# Mutating a minibinder against CysL

The target is CysL, a helix-turn-helix transcriptional regulator from Actinomycetes. The binding site combines a helical stretch with neighboring loops, and the binder is a 65-residue helical miniprotein.

Target sequence: MTELMKAPRFSLRQLSYFVAIAETGTISAAAERLHISQPAVSLALNDLERALKVQLCVRRKSHGITLTPTGNQVLRRARQLLRQAEDLEGEASAGEGPLTGVLSVGCFVTMAPTVLPPLLQGFSALHPGLTVDFTEDTQDVLQRRLLSGELDLAVIYDMDVLPEMARAELFSVRPHILLAADHPLADRPAVSLHDVAEEPMVLLDAPPSSHHSLGLCHRFGMVPRVSYRPGTYEVARALVGRGLGYSILVQRPANDRTYEGFRVAVKEIAEPVDAEAVLLAWPRAVRLNRRAEEFLRFCRGAARSDGVMSPTAEA

Starting binder: SVIEIGKELVEIAKEIVRELYGEEKAKEVEERGKKYIEKAKKWGVTDLNDVVENIYEMVKVVVEN

The two are predicted to dock like this:
């Protein structure tokens, strides 16, 4: 091909100002965040809209700026481009010295308390010049943020993982039945799903957890009596600890007390359930930068070491 | 009622499964669906989301096996 690659009519600076407007919601807040004048921010937005020949923003009366549909599409691509530019600068300089810059890591909210702190502690000690920025959310939101470039990596279960994701298995954890410590079955090493089928179920609803738990029950011919649907892991444990029902959970905290101080009992499921893989995930189309590659290597090393991520995790 | 909606969902699912996966799978959906509906009545289920999710996961198990 004899055609030269042309420079775009817009600049990365214009994109960065547009992203700041979108994230802060007003020209004045964006200008403050960027440490420049409001006219400079407004001019850059106007120049970007002119270069793209589209309207990206709509001024809402006393509510500031909202994005047009095209503005939202451009925002997603602008974030990706700015991230790639940052990666280029980081790779050019980081290859000659210690890791610096920002690594953005997501973690599924139900496993974050047991998995994320040991990883942050260990990795930050090895790379003190690196800022590790982290987010906790449901797996659907984490995967969307991976695709948009807001996150470099995420720690998630192998559940409802999009085909666009590359993955590396770190370890696995078996699901369990959680009971109040005074439950008649609490002293048993294992409990059948059918033993609790008539009891109220506390169904954790942090996507995709409810699908996994219900699917497990139905796979073994058990119809659960769903009585509560908490959105957070510890609320599920608290409801169980107060004797309001049982739950099916995956992560295994070391502490057998709820925040309120009620004791709970972790019971193995008598049926032959599969262990759930914990993955490090990133977009297949994106080459990991040096920071992300080092984090992956660290996580794999940590997964092979007992007690780093979870005392009861299977590696 | 939520139970009547659940009965309709099981019937729709049975017919779809019959067309895509055959009579044996459709019969299994019918049997498991009746069991779920009986339990839902017994327990007085009023949350449509619970009904929809349970029927969906039940059908998924039948067609994946």
């Amino acid at each position: 091909m004899t055609e030269l690659m042309k420079a775009p009519r817009f600049s990365l600076r214009q994109l960065s100002y547009f992203v700041a407007i979108a994230e802060t919601g007003t020209i004045s807040a964006a200008a403050e965040r960027l440490h420049i004048s409001q006219p400079a921010v407004s001019l850059a937005l106007n120049d970007l809209e002119r270069a793209l020949k589209v309207q990206l923003c709509v001024r809402r009366k006393s509510h500031g700026i909202t994005l047009t549909p095209t503005g939202n599409q451009v925002l997603r691509r602008a974030r990706q481009l700015l991230r790639q530019a940052e990666d280029l600068e980081g790779e050019a300089s980081a290859g000659e010295g210690p890791l610096t810059g920002v690594l953005s890591v997501g973690c599924f909210v139900t496993m974050a308390p047991t998995v994320l702190p040991p990883l942050l502690q260990g990795f930050s000690a090895l790379h003190p010049g690196l800022t590790v920025d982290f987010t906790e959310d449901t797996q659907d939101v984490l995967q969307r943020r991976l695709l948009s470039g807001e996150l470099d990596l995420a720690v998630i279960y192998d559940m409802d993982v999009l085909p666009e994701m590359a993955r590396a298995e770190l370890f696995s954890v078996r699901p369990h039945i959680l009971l109040a410590a005074d439950h008649p079955l609490a002293d048993r090493p294992a409990v059948s799903l059918h033993d609790v089928a008539e009891e109220p179920m506390v169904l954790l609803d942090a996507p995709p957890s409810s699908h996994h738990s219900l699917g497990l029950c139905h796979r073994f011919g058990m119809v659960p009596r769903v009585s509560y649907r908490p959105g957070t892991y510890e609320v599920a444990r608290a409801l169980v600890g107060r004797g309001l029902g049982y739950s099916i959970l995956v992560q295994r905290p070391a502490n057998d007390r709820t925040y309120e101080g009620f004791r709970v009992a972790v019971k193995e499921i008598a049926e032959p359930v599969d262990a759930e893989a914990v993955l490090l995930a990133w977009p297949r189309a994106v080459r990991l930068n040096r920071r992300a590659e080092e984090f992956l290597r660290f996580c794999r090393g940590a997964a092979r070491s007992d007690g780093v991520m979870s005392p009861t995790a299977e590696a | 009622s939520v139970i009547e909606i659940g009965k309709e969902l099981v019937e729709i699912a049975k017919e779809i499964v019959r067309e895509l996966y055959g009579e044996e799978k459709a019969k299994e959906v019918e049997e498991r669906g009746k069991k779920y509906i009986e339990k839902a009545k017994k327990w007085g289920v009023t949350d449509l989301n619970d009904v929809v999710e349970n029927i969906y996961e039940m059908v998924k198990v039948v067609v994946e096996n």

The target's helix presents Ser210, His211, Leu214, Gly215, His218 and Arg219, while its loops supply Glu198, Gly221, Val223, Pro224, Arg225, Val226 and Arg229. The binder's second helix mainly faces the loops, and its third mainly faces the target helix. Residues numbered 65 or below are always the binder's here, and higher numbers are the target's.

All structures and binding effects are model predictions, so experiments could tell a different story. Each variant is made from, and compared with, the incumbent, the best design so far.

## Glutamate 38 to lysine and asparagine 54 to glutamine

With Lys38 and Gln54, predicted binding is much weaker. Originally, Glu38 has no lasting contact with the target, while Asn54 rests against Leu214 and hydrogen bonds to His218. The variant cannot be placed reliably, so contacts do not explain the loss, and neither mutation can be singled out. The starting design stays.

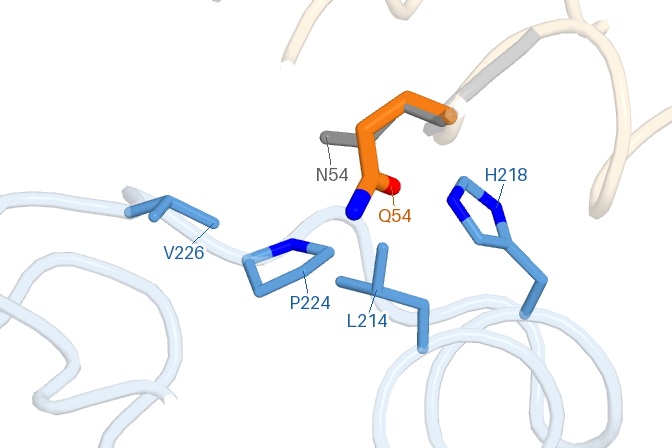
Asparagine 54 to glutamine, overlaid on the earlier pose near Leu214, His218 and Pro224, with the old side chain gray, the new one orange and target residues blue. Only one of the repeated predictions is pictured each time, with dashes for its possible hydrogen bonds; a bond that most other predictions lack is treated as absent in the text.

## Glutamate 53 to aspartate and asparagine 54 to glycine

The predicted effect of Asp53 with Gly54 is strongly negative. Glu53 lies against the target's His211 and Leu214 and forms a salt bridge with Arg229. Aspartate keeps the charge but shortens the reach, while glycine removes the side chain that bonds to His218 and tends to loosen helices. Either could explain why no convincing pose emerges.

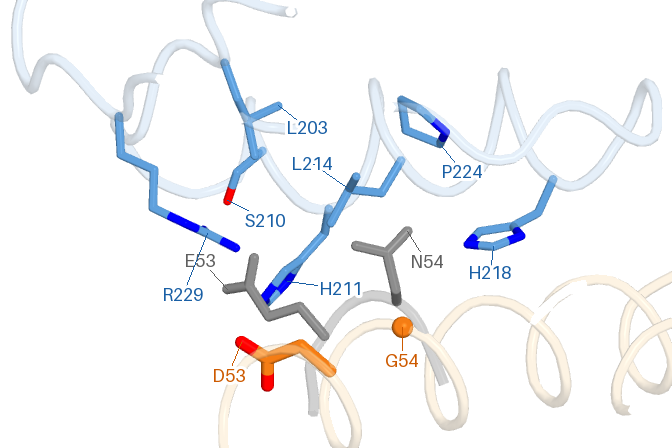
Glutamate 53 to aspartate and asparagine 54 to glycine, with target His211, Leu214, His218 and Arg229.

## Glutamate 57 to methionine

Met57 greatly improves the modelled interface. It touches the same target residues as Glu57, namely His211, Leu214 and Gly215, and the binder's Val61 now reaches Gly215 too. The glutamate had no salt bridge here, so burying its charge probably carried a cost. Flexible, nonpolar methionine seems better suited to a leucine and the shallow surface over a glycine. This variant becomes the incumbent.

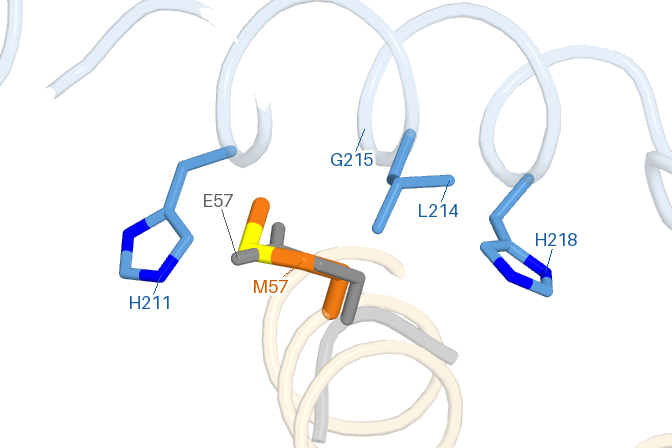
Glutamate 57 to methionine, with target His211, Leu214 and Gly215.

## Arginine 32 to leucine

Leu32 is expected to hurt binding. Arg32 hydrogen bonds to the backbone of the target's His218, whereas leucine is shorter, has no side-chain donor and makes no persistent contact. Losing that bond is the likely cause, and arginine is retained.

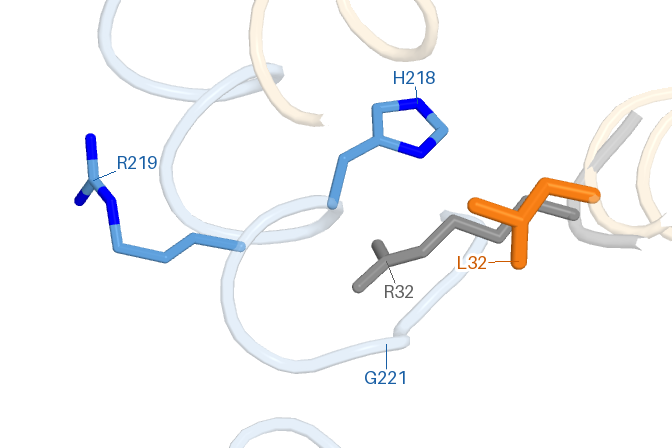
Arginine 32 to leucine, with target His218, Arg219 and Gly221.

## Glutamate 53 to leucine and methionine 58 to glutamine

The Leu53 and Gln58 variant is far inferior by the score. In the incumbent, Glu53 hydrogen bonds to the target's Ser210 and His211 as well as pairing with Arg229. Leucine still touches His211 and Leu214 but forfeits these polar interactions. Gln58 stays against His218, as Met58 did, and Asn54 loses touch with Leu214. The missing carboxylate is a plausible cause, though the more polar residue at 58 may contribute.

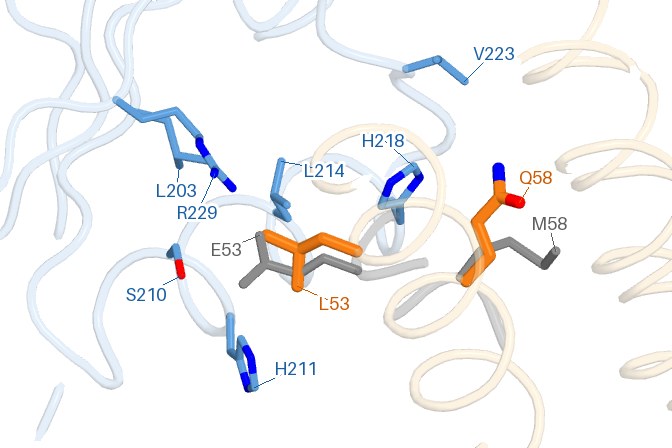
Glutamate 53 to leucine and methionine 58 to glutamine, with target Ser210, His211, His218 and Arg229.

## Arginine 32 to leucine and asparagine 54 to proline

Combining Leu32 with Pro54 makes predicted binding much weaker. The model finds no dependable pose. Both side chains that hydrogen bond to the target's His218 are gone, and proline probably distorts the binder's third helix, deepening the loss seen with Leu32 alone.

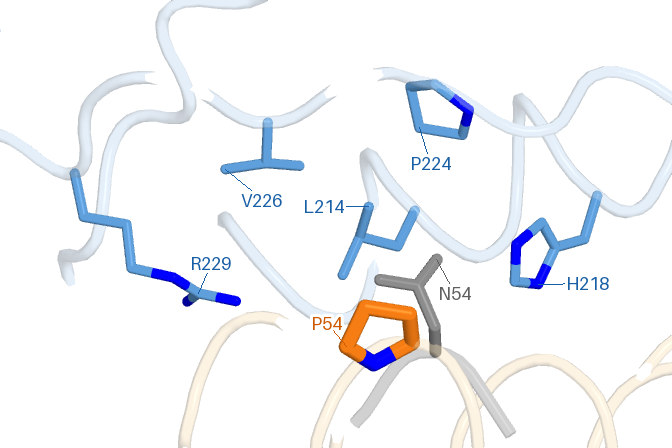
Asparagine 54 to proline, with target Leu214, His218 and Pro224.

## Tryptophan 43 to phenylalanine

Phe43 leaves predicted binding about the same. Like tryptophan, it covers the target's Val223, Pro224 and Arg225. It also touches Glu198, while the binder's Lys35 slips off Val223. A smaller aromatic ring appears sufficient for this loop, but with no clear gain the incumbent keeps Trp43.

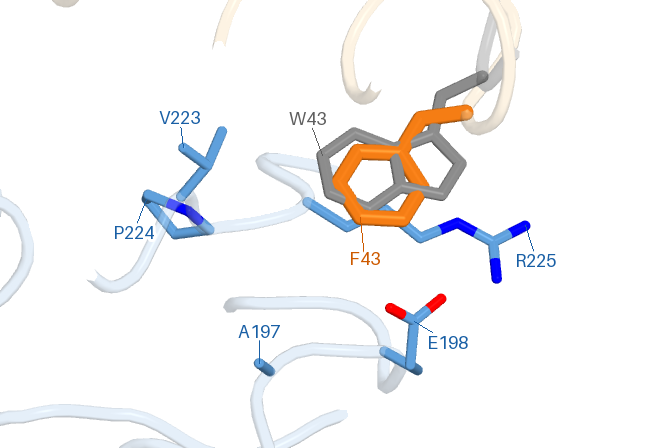
Tryptophan 43 to phenylalanine, with target Glu198, Val223, Pro224 and Arg225.

## Lysine 39 to asparagine and lysine 42 to glutamate

With Asn39 and Glu42, the modelled interface deteriorates sharply. Both lysines form salt bridges with the target's Glu198, and Lys39 also leans on Val223. Asn39 only grazes Val223, and Glu42 has no regular partner. Trp43 gains a hydrogen bond to Glu198, but Lys35 leaves Val223 and Asn54 leaves Leu214. The pair probably suffers from losing the positive charges that complement Glu198.

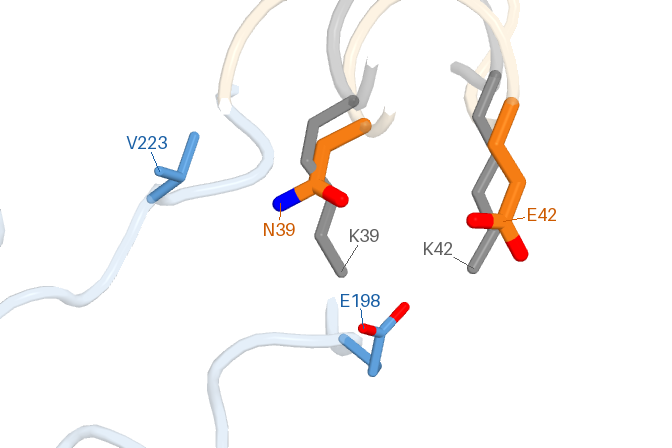
Lysine 39 to asparagine and lysine 42 to glutamate, with target Glu198 and Val223.

## Aspartate 50 to glutamate

The predicted effect of Glu50 is roughly neutral. The incumbent's Asp50 forms a salt bridge with the target's Arg229, and the longer glutamate trades this for contact with Val226. That bridge seems dispensable, perhaps because Glu53 also pairs with Arg229. Asp50 remains.

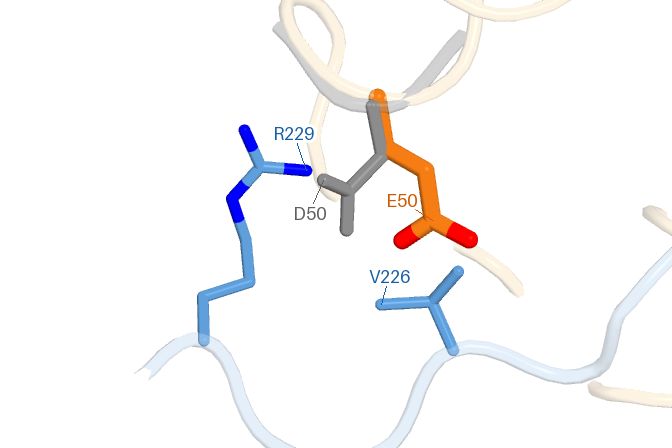
Aspartate 50 to glutamate, with target Val226 and Arg229.

## Glutamate 53 to aspartate and asparagine 54 to arginine

Asp53 with Arg54 is expected to hurt binding severely. The pose is too uncertain to interpret. Aspartate may fall short of Glu53's polar partners, and arginine brings bulk and charge beside the target's Leu214, but their effects cannot be separated.

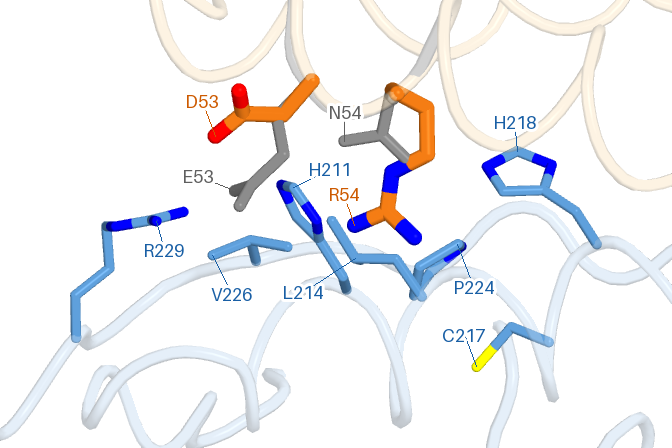
Glutamate 53 to aspartate and asparagine 54 to arginine, overlaid on the earlier pose near His211, Leu214, His218 and Arg229.

## Tyrosine 36 to methionine and lysine 42 to leucine

Predicted binding is far weaker with Met36 and Leu42. The mutations remove an aromatic ring from the target's Val223 and a salt bridge from Glu198. No trustworthy pose results, and either loss could be responsible.

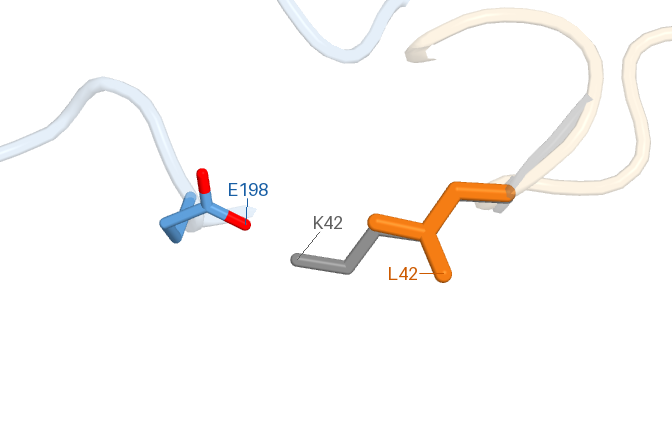
Lysine 42 to leucine, overlaid on the earlier pose near Glu198.

## Aspartate 50 to glycine and methionine 58 to glutamine

Gly50 with Gln58 has a large negative predicted effect. The binder's position becomes uncertain. Since Glu50 gives up the Arg229 bridge harmlessly, likelier explanations are glycine destabilizing the third helix, or glutamine serving less well than methionine against the target's His218.

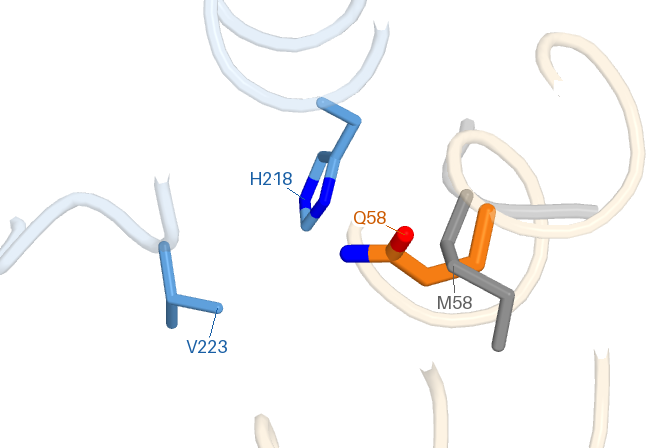
Methionine 58 to glutamine, overlaid on the earlier pose near His218 and Val223.

## Tyrosine 56 to asparagine and methionine 58 to tyrosine

The Asn56 and Tyr58 variant is markedly inferior by the score. In the incumbent, Tyr56 contacts the target's His211 and Met58 contacts His218. Asparagine offers less surface and a rigid tyrosine may crowd position 58, but without a reliable pose both ideas are conjecture.

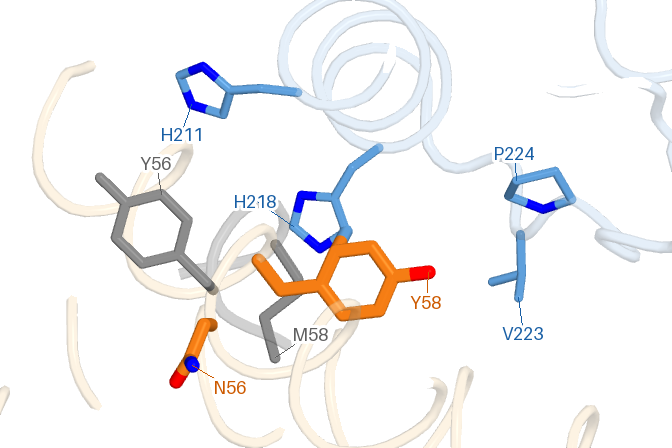
Tyrosine 56 to asparagine and methionine 58 to tyrosine, with target His211 and His218.

## Tyrosine 36 to lysine

Lys36 makes the modelled interface deteriorate badly. This single mutation is enough to leave the binder without a well-defined pose. Tyrosine's broad ring probably covers the target's nonpolar Val223, and perhaps supports the binder's fold, in a way that a thin, charged chain cannot.

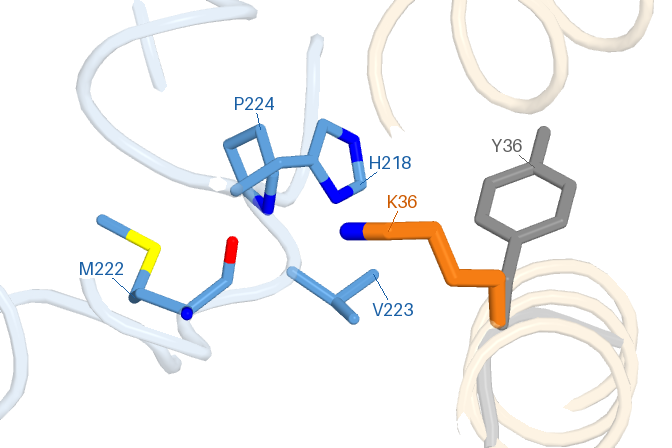
Tyrosine 36 to lysine, overlaid on the earlier pose near His218, Val223 and Pro224.

## Arginine 32 to histidine and tryptophan 43 to lysine

Together, His32 and Lys43 are expected to hurt greatly. The model cannot settle on a placement. Histidine may be too short to reach the backbone of the target's His218, and lysine lacks the aromatic face that tryptophan or phenylalanine lays across Val223, Pro224 and Arg225. Each one's share is unknown.

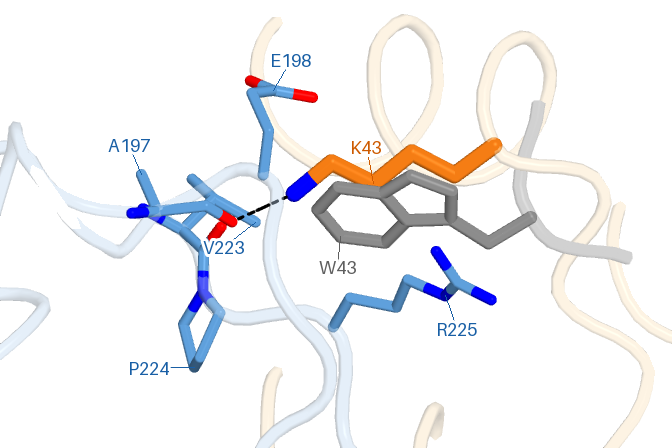
Tryptophan 43 to lysine, with target Val223, Pro224 and Arg225.

## Valine 10 to isoleucine and asparagine 54 to glutamine

With Ile10 and Gln54, predicted binding is stronger. Position 10, in the binder's first helix, makes no sustained target contact with either residue. Gln54 keeps asparagine's Leu214 contact and His218 hydrogen bond, and its extra length lets it touch Pro224 and hydrogen bond to that residue's backbone. Trp43 gains contact with Glu198, while Asp50 loses its bridge to Arg229.

Linking the target's helix and loop is a plausible benefit, but Ile10 might also help through the binder's own packing. Gln54's earlier poor showing came with Lys38 and without Met57, so context seems to matter. Both mutations enter the incumbent.

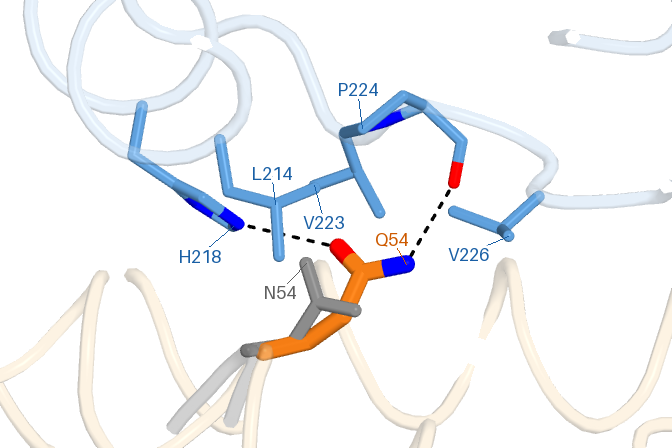
Asparagine 54 to glutamine, with target Leu214, His218 and Pro224.

## The final design

The best design carries valine 10 to isoleucine, asparagine 54 to glutamine and glutamate 57 to methionine. Its interface is modelled with confidence, and its predicted binding is much stronger than that of the starting design.

Final binder: SVIEIGKELIEIAKEIVRELYGEEKAKEVEERGKKYIEKAKKWGVTDLNDVVEQIYMMVKVVVEN

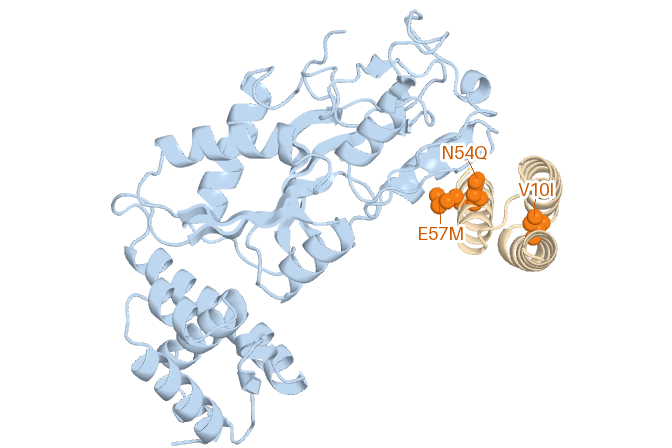
The whole complex, with the target pale blue, the binder pale orange and the mutated side chains as orange spheres.

## What this target wants

Along the target helix, the predictions favor nonpolar methionine at binder position 57, over His211, Leu214 and Gly215. Against the loops, they favor tyrosine at 36 on Val223 and an aromatic ring at 43, either tryptophan or phenylalanine. Arginine at 32 is preferred to leucine, apparently for its bond to the His218 backbone.

Paired mutations give less certain guidance. They support glutamate at 53 for Ser210, His211 and Arg229, lysines at 39 and 42 for Glu198, and keeping Tyr56 and Met58 against the target's histidines. Position 54 seems to suit a neutral amide, with glutamine favored alongside Ile10 and Met57. Position 50 accepts either acidic residue.

The predictions argue against lysine in place of the aromatic rings, glycine or proline in the third helix, and mutations that strip the target's Glu198 or Arg229 of all oppositely charged partners.